A phenylalanine on a helix, flanked by a methionine and an arginine, marks this site on a polyhydroxyalkanoic acid system protein from Planctomycetia. A second helix and neighbouring strands complete a largely hydrophobic surface. The binder is a nanobody, numbered sequentially along its chain.

Target: MANYYVVVPHALGQDEALARLQRFLEDIERRYAPQVSDVRGEWEQNRLEFGFVASGLSIDGAMVVEHESVEVSGPLPLIAAMFRGRIEQTIRDELARLLQ

Starting nanobody: QVQLVESGGGLVQAGGTLKLSCAASGSISSFDILAWYRQAPGKQRELVASITGDGTIKYADSVKGRFTISKDNAENTLYLRMNSLKPEDTAVYYCKAVLFIGFSLYEYWGQGTQVTVSS

Structure prediction before any mutation:
């Protein structure tokens, strides 16, 4: 089982970052339709547990919003491991867009 | 759009050597997977060799030790050097490129080049 991990710094403070990141899954679903489906997620405090399917690949993970950074990580099925860097970069780009 | 064009096929006697080329119309260095497949008459298309973006190379058991996959990013070309050719290597050989970006999977195939190995 492979894993992915993304960390994006920010200077917004935790409350502002949390407010902006409420749109994370909605933005992914909208921007990458129809390649992304089965989007789900639940927030608990500063942690979002989420999942979706991208071009038939299951991407699950957790986002943790800290005072100066946001971390996203999760497992990858073995068939998706060869695309780890691409998945990480796309997630990193979406986080950066929201945290600017 | 990416276009892939294979060349270098032909008729060769058993034991011979051929080098296949696959020229790409775009940057070859950005693909996540580059591969050679082949399809013999009456058989399904099968993987021959692949190279992933991180440099990992895999070969089908039937060609290991005889074939070498490589690429030249400056020339935007993927290669397959085939040594010790056997009649069972006779097939149409196809170049494939895979790109996964923006959560979309893109696959590109060439039109193929014939390799015929005679006794």
């Amino acid at each position: 089982m492979a894993n992915y991990y993304v960390v994006v710094p920010h200077a917004l403070g935790q409350d502002e970052a949390l407010a902006r990141l409420q749109r994370f899954l909605e933005d992914i679903e909208r921007r990458y339709a129809p390649q992304v489906s089965d989007v789900r997620g639940e927030w608990e405090q500063n942690r979002l547990e989420f999942g979706f399917v991208a071009s038939g690949l299951s991407i699950d993970g957790a986002m943790v919003v800290e005072h100066e950074s946001v971390e996203v990580s999760g497992p990858l099925p073995l068939i998706a491991a060869m695309f780890r860097g691409r998945i990480e970069q796309t997630i990193r780009d979406e986080l950066a867009r929201l945290l600017q | 759009q990416v276009q892939l064009v294979e060349s270098g096929g032909g008729l060769v006697q058993a034991g011979g050597t051929l080098k296949l080329s696959c020229a790409a119309s775009g940057s070859i260095s950005s693909f996540d997977i580059l591969a050679w497949y082949r399809q013999a008459p009456g058989k399904q298309r099968e993987l021959v060799a692949s190279i992933t973006g991180d440099g990992t190379i895999k070969y089908a058991d039937s060609v290991k030790g005889r074939f070498t996959i490589s690429k030249d990013n400056a020339e935007n070309t993927l290669y397959l050097r085939m040594n010790s050719l056997k009649p069972e290597d006779t097939a149409v050989y196809y170049c494939k490129a895979v790109l996964f970006i923006g959560f979309s999977l893109y696959e590109y195939w060439g039109q193929g080049t014939q390799v015929t190995v005679s006794s």

All structures and binding effects described here come from computational prediction, with no laboratory measurement. Each mutant is made from the working design, initially the starting nanobody, and replaces it only if predicted to bind better.

At the outset, the binder's CDR1 residue D32 forms a salt bridge with target R86. From CDR3, V98, F100 and L105 surround target F83, while F103 lies among target residues including Y32, V36, F52 and A54.

## Mutant 1: F100A and L105F

Against the working design, F100A with L105F is predicted to give a far poorer binder. Originally, binder F100 packs against target L57, F83 and I87, and binder L105 touches F83 and makes a backbone hydrogen bond to target S55. The mutant has no reliably placed complex. Hollowing one side of this cluster while crowding another may be responsible.

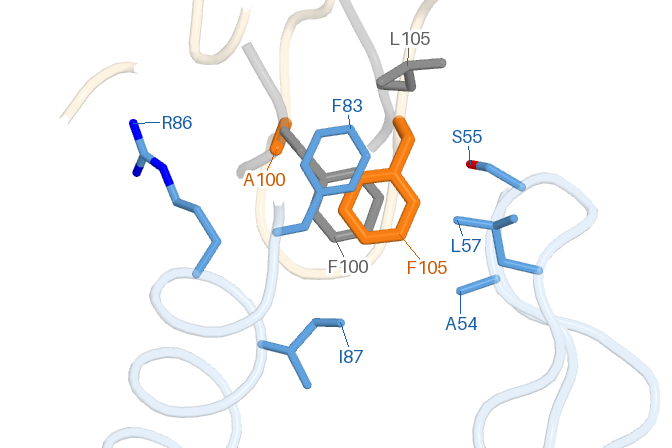
F100A and L105F near target L57, F83 and I87, with old side chains gray, new ones orange and target residues blue. Only one of the repeated predictions is pictured each time, with dashes for its possible hydrogen bonds; the description keeps to bonds found in a majority of the models.

## Mutant 2: G102D

The G102D variant is thought to be much better able to bind the target. The CDR3 glycine only grazes target Y32 and T90. Aspartate packs against Y32, and both its backbone and binder S104 gain hydrogen bonds to target Q35. Replacing flexible glycine may steady the loop. G102D enters the working design.

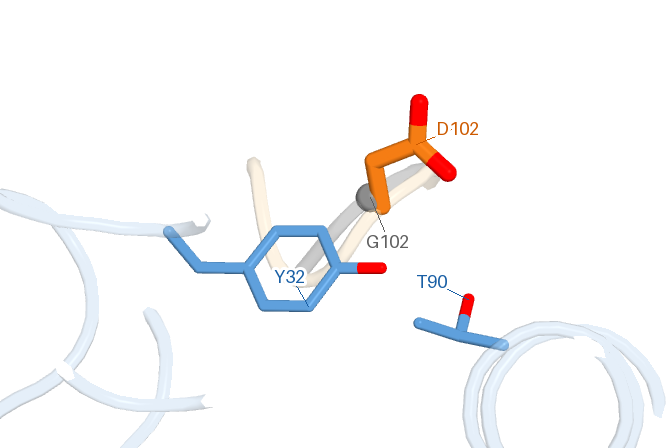
G102D beside target Y32 and T90.

## Mutant 3: I33S, S50F and K58Y

Modelled with the target, the I33S, S50F and K58Y variant is seemingly a stronger binder. In CDR1, serine keeps isoleucine's contact with target M82 and adds a hydrogen bond to its backbone. Two previously unengaged CDR2 positions reach the target: F50 meets L78, A81 and M82, and Y58 meets L78. Covering this hydrophobic patch plausibly outweighs losses such as binder S30's hydrogen bond to target R86. Credit cannot be divided, and all three mutations are kept.

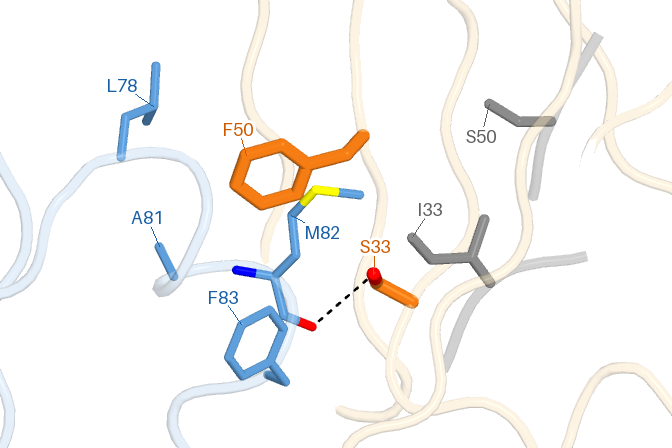
I33S and S50F with target L78, A81, M82 and F83.

## Mutant 4: S30T, Y58M and D102S

The binder is altered by S30T, Y58M and D102S, and its predicted grip loosens. Threonine, like serine, only brushes target R86, and S102 preserves aspartate's contacts with target Y32 and Q35. Methionine gives up tyrosine's packing against target L78, the most visible loss, though not a proven cause.

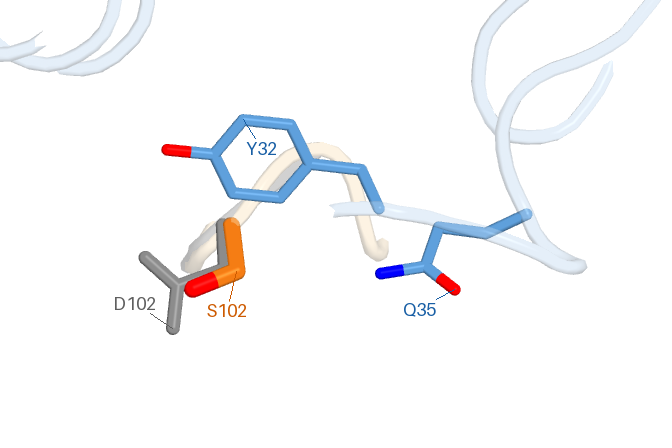
D102S beside target Y32 and Q35.

## Mutant 5: D102Y and L105M

D102Y with L105M is expected to make a much poorer binder than the working design. Both CDR3 positions retain their contacts, and M105 also reaches target L57. Elsewhere, binder D32 leaves target F83, binder F50 leaves target A81, and binder S33 loses its hydrogen bond. The new side chains may shift how the nanobody sits.

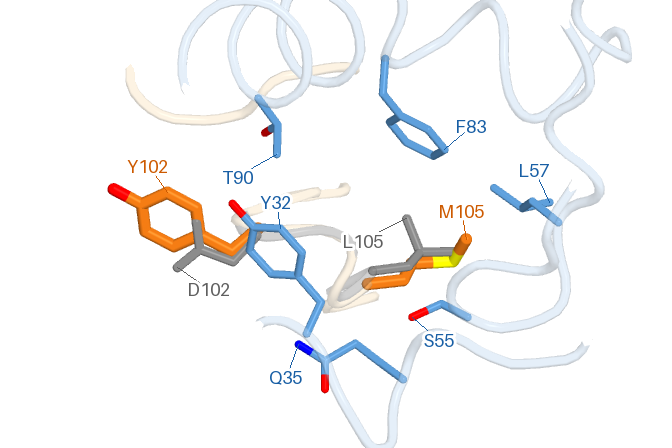
D102Y and L105M with target Y32, Q35, S55, L57 and F83.

## Mutant 6: F50V and T52Y

The F50V and T52Y variant is thought to be far less able to bind. In CDR2, valine loses phenylalanine's hold on target L78, A81 and M82, while tyrosine simply touches M82 as threonine does. Binder S33 and Y58 also disengage. Valine may be too short to cover the patch, or tyrosine too bulky.

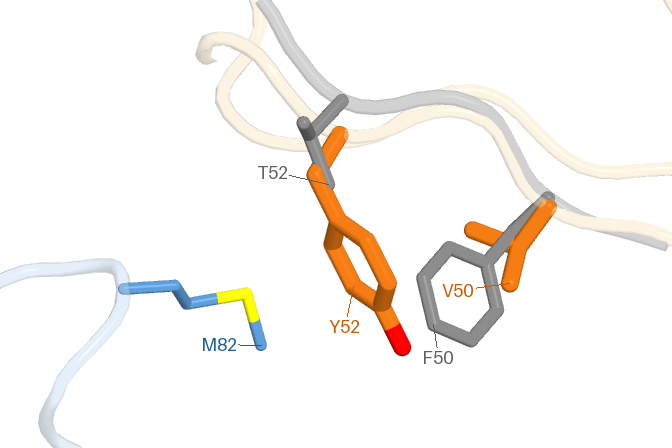
F50V and T52Y near target M82, with the old binder laid onto the new pose.

## Mutant 7: F100W

The modelled F100W variant appears to be a much weaker binder. Tryptophan keeps phenylalanine's packing against target F83, R86 and I87 and adds A54, but loses the backbone hydrogen bond to R86. Binder S33 and D102 lose hydrogen bonds too, suggesting that the larger ring displaces its surroundings.

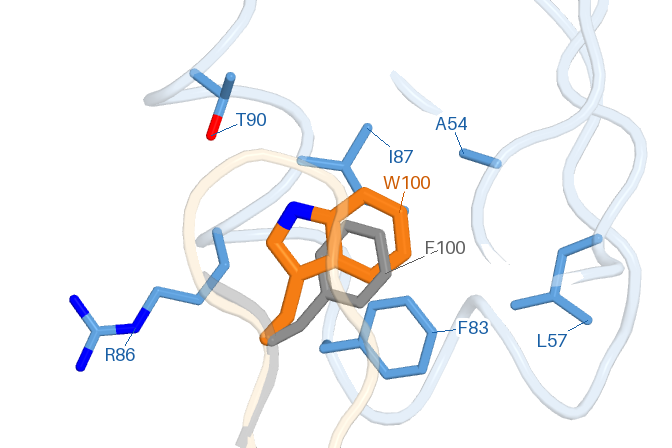
F100W among target A54, L57, F83, R86 and I87.

## Mutant 8: S33M

S33M alters CDR1, and the computed grip slackens. Methionine still touches target M82 but cannot supply serine's hydrogen bond. Binder F50 loses target A81 and M82, and binder Y58 loses target L78, as though the longer side chain holds CDR2 away.

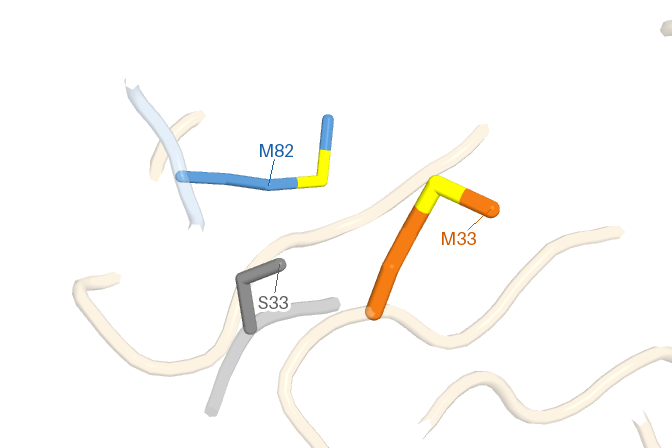
S33M beside target M82.

## Mutant 9: D32E and D102E

Against the working design, D32E with D102E is predicted to bind far more poorly. Beforehand, binder D32 touches target F83 and pairs with R86, while binder D102 meets target Y32 and Q35. Afterwards, no dependable binding arrangement emerges. Both charges are conserved, so added length at either position or both is the likely difficulty.

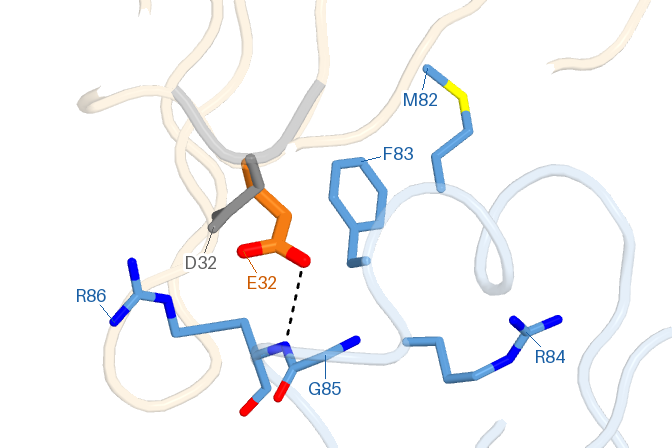
D32E near target M82, F83, R84 and R86.

## Mutant 10: F103S

F103S is thought to leave the nanobody much less able to bind. The CDR3 phenylalanine fills a pocket lined by target Y32, V36, F52, A54, I59 and T90. With serine, the complex cannot be placed with confidence, probably because a small polar group leaves this hydrophobic pocket empty.

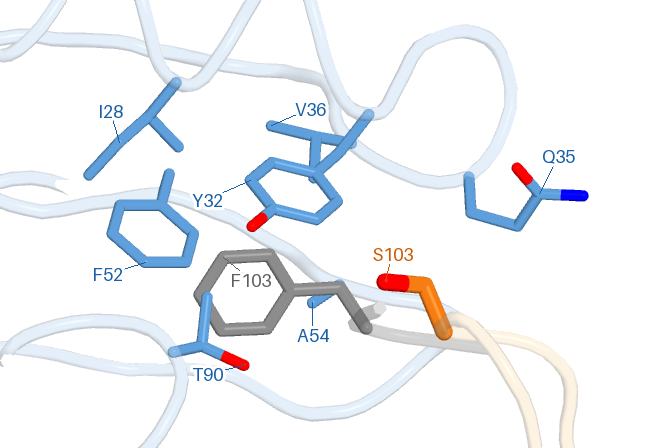
F103S among target Y32, V36, F52, A54 and T90.

## Mutant 11: V98L

In the modelled complex, V98L seems a far weaker binder. Leucine retains valine's contact with target F83 and adds M82, while binder F103 loses target I59. Extra bulk here may nudge CDR3 out of position, although the contacts change little for so large an effect.

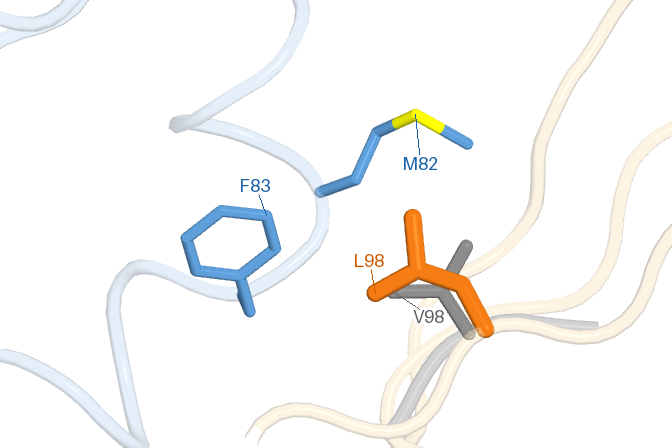
V98L against target M82 and F83.

## Mutant 12: S33V

The binder receives S33V, and its predicted grip loosens greatly. Valine touches target M82 and F83 but lacks serine's hydrogen bond. Binder F50 loses target A81, binder Y58 loses target L78, and binder F100 loses its hydrogen bond to target R86. Even a compact branched side chain seems to disturb this junction.

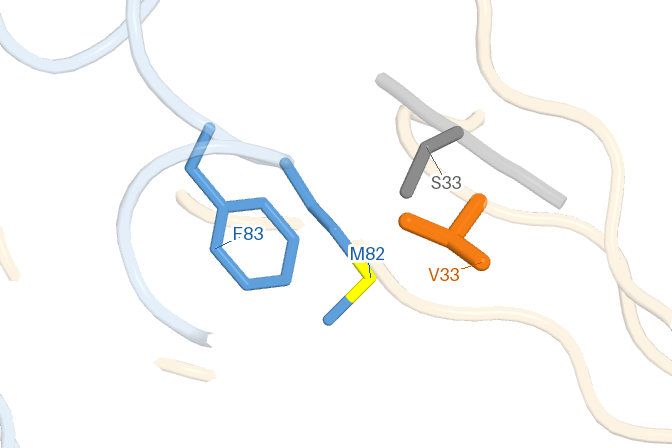
S33V against target M82 and F83.

## Mutant 13: S33Q and F103Y

S33Q with F103Y is predicted to yield a much poorer binder than the working design. No trustworthy complex replaces the one in which binder S33 meets target M82 and binder F103 occupies its pocket. Glutamine may crowd the helix, or tyrosine may bury an unpartnered hydroxyl; this mutant cannot separate the two.

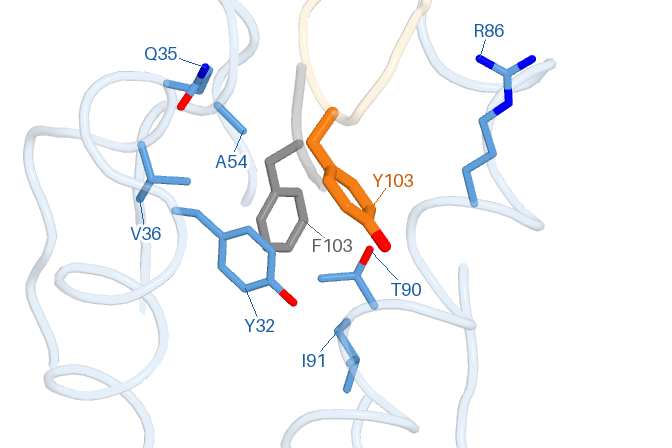
F103Y among target Y32, V36, A54, T90 and I91.

## Mutant 14: S33D, V98I and I101M

The S33D, V98I and I101M variant is expected to be far less able to bind. Aspartate only skims target M82, without serine's hydrogen bond. I98 still touches target F83, while M101 loses isoleucine's faint contact with target R86. Binder F50 and Y58 shed packing, possibly because a charge is unwelcome beside the hydrophobic patch.

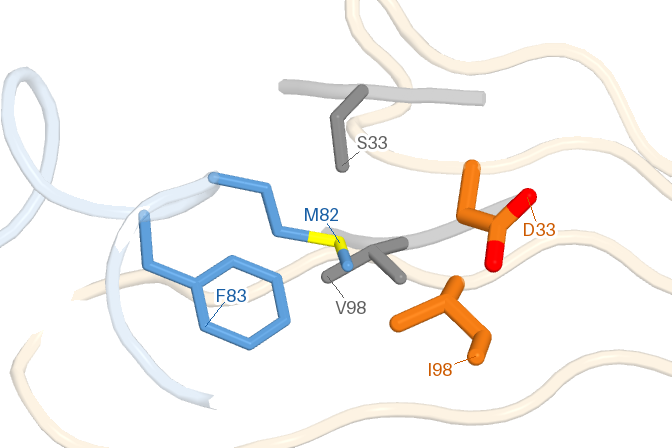
V98I and S33D near target M82 and F83.

## Mutant 15: I101W

Modelled with the target, I101W looks a much weaker binder. The CDR3 isoleucine grazes target R86, tryptophan finds no stable partner, and binder F103 loses target I59. These small changes do not explain the large drop.

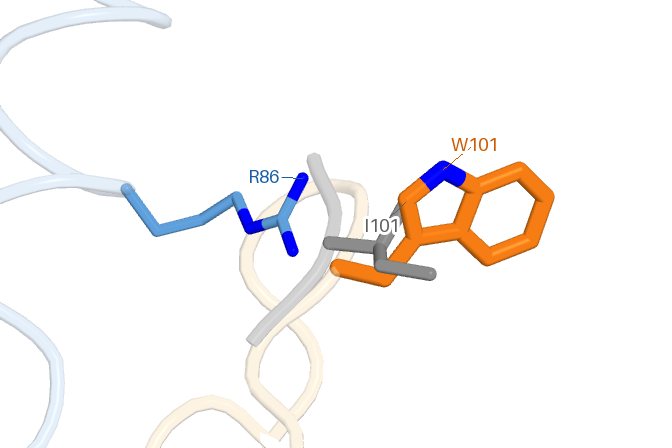
I101W near target R86.

## Mutant 16: V98A and F100L

CDR3 is altered by V98A and F100L, and the predicted grip tightens. Alanine still touches target F83. Leucine keeps target F83 and I87 and gains L57, but gives up R86. Binder framework residue L47 reaches target M82, and in CDR2, D54 forms a salt bridge and T56 a hydrogen bond with target R84. Binder S33 loses its hydrogen bond, and binder F50 loses target A81. Together, the smaller side chains may let the nanobody settle closer. Both are kept.

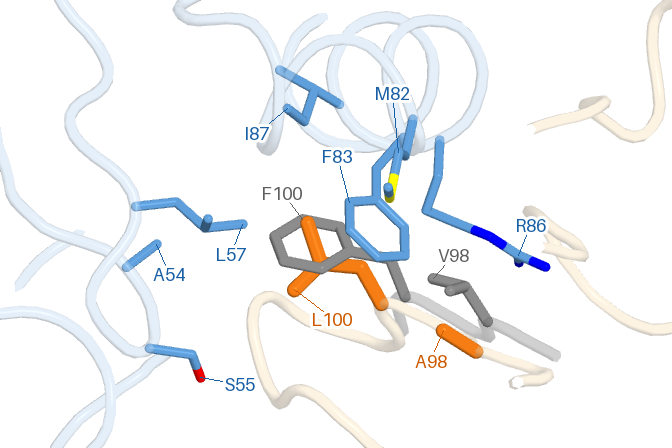
F100L and V98A with target L57, M82, F83, R86 and I87.

## What the target wants

The best design carries I33S, S50F, K58Y, V98A, F100L and G102D, and is predicted to bind far better than the starting nanobody.

Final nanobody: QVQLVESGGGLVQAGGTLKLSCAASGSISSFDSLAWYRQAPGKQRELVAFITGDGTIYYADSVKGRFTISKDNAENTLYLRMNSLKPEDTAVYYCKAALLIDFSLYEYWGQGTQVTVSS

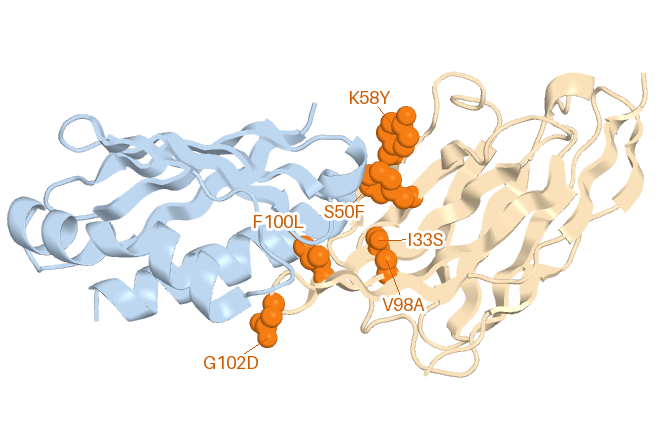
The whole final complex, with the target pale blue, the binder pale orange and side chains that differ from the start as orange spheres.

The predictions favor phenylalanine at binder position 103, filling the pocket between the target's helices and strands, with aspartate at 102 beside target Y32 and Q35. Around target F83, they favor modest aliphatic side chains: the binder's A98 and L100 as a pair, alongside L105. Aromatics at binder positions 50 and 58 cover the patch around target L78 and M82. Serine suits binder position 33, perhaps for its small size, since the best design lacks its hydrogen bond. At the edges, binder D32 and D54 pair with target R86 and R84, respectively.

The predictions disfavor emptying the pocket, enlarging binder positions 33 and 98, placing tryptophan at 100 or 101, and lengthening the aspartates at 32 and 102 together. A side chain that gains a contact can still cost the fit of its neighbours.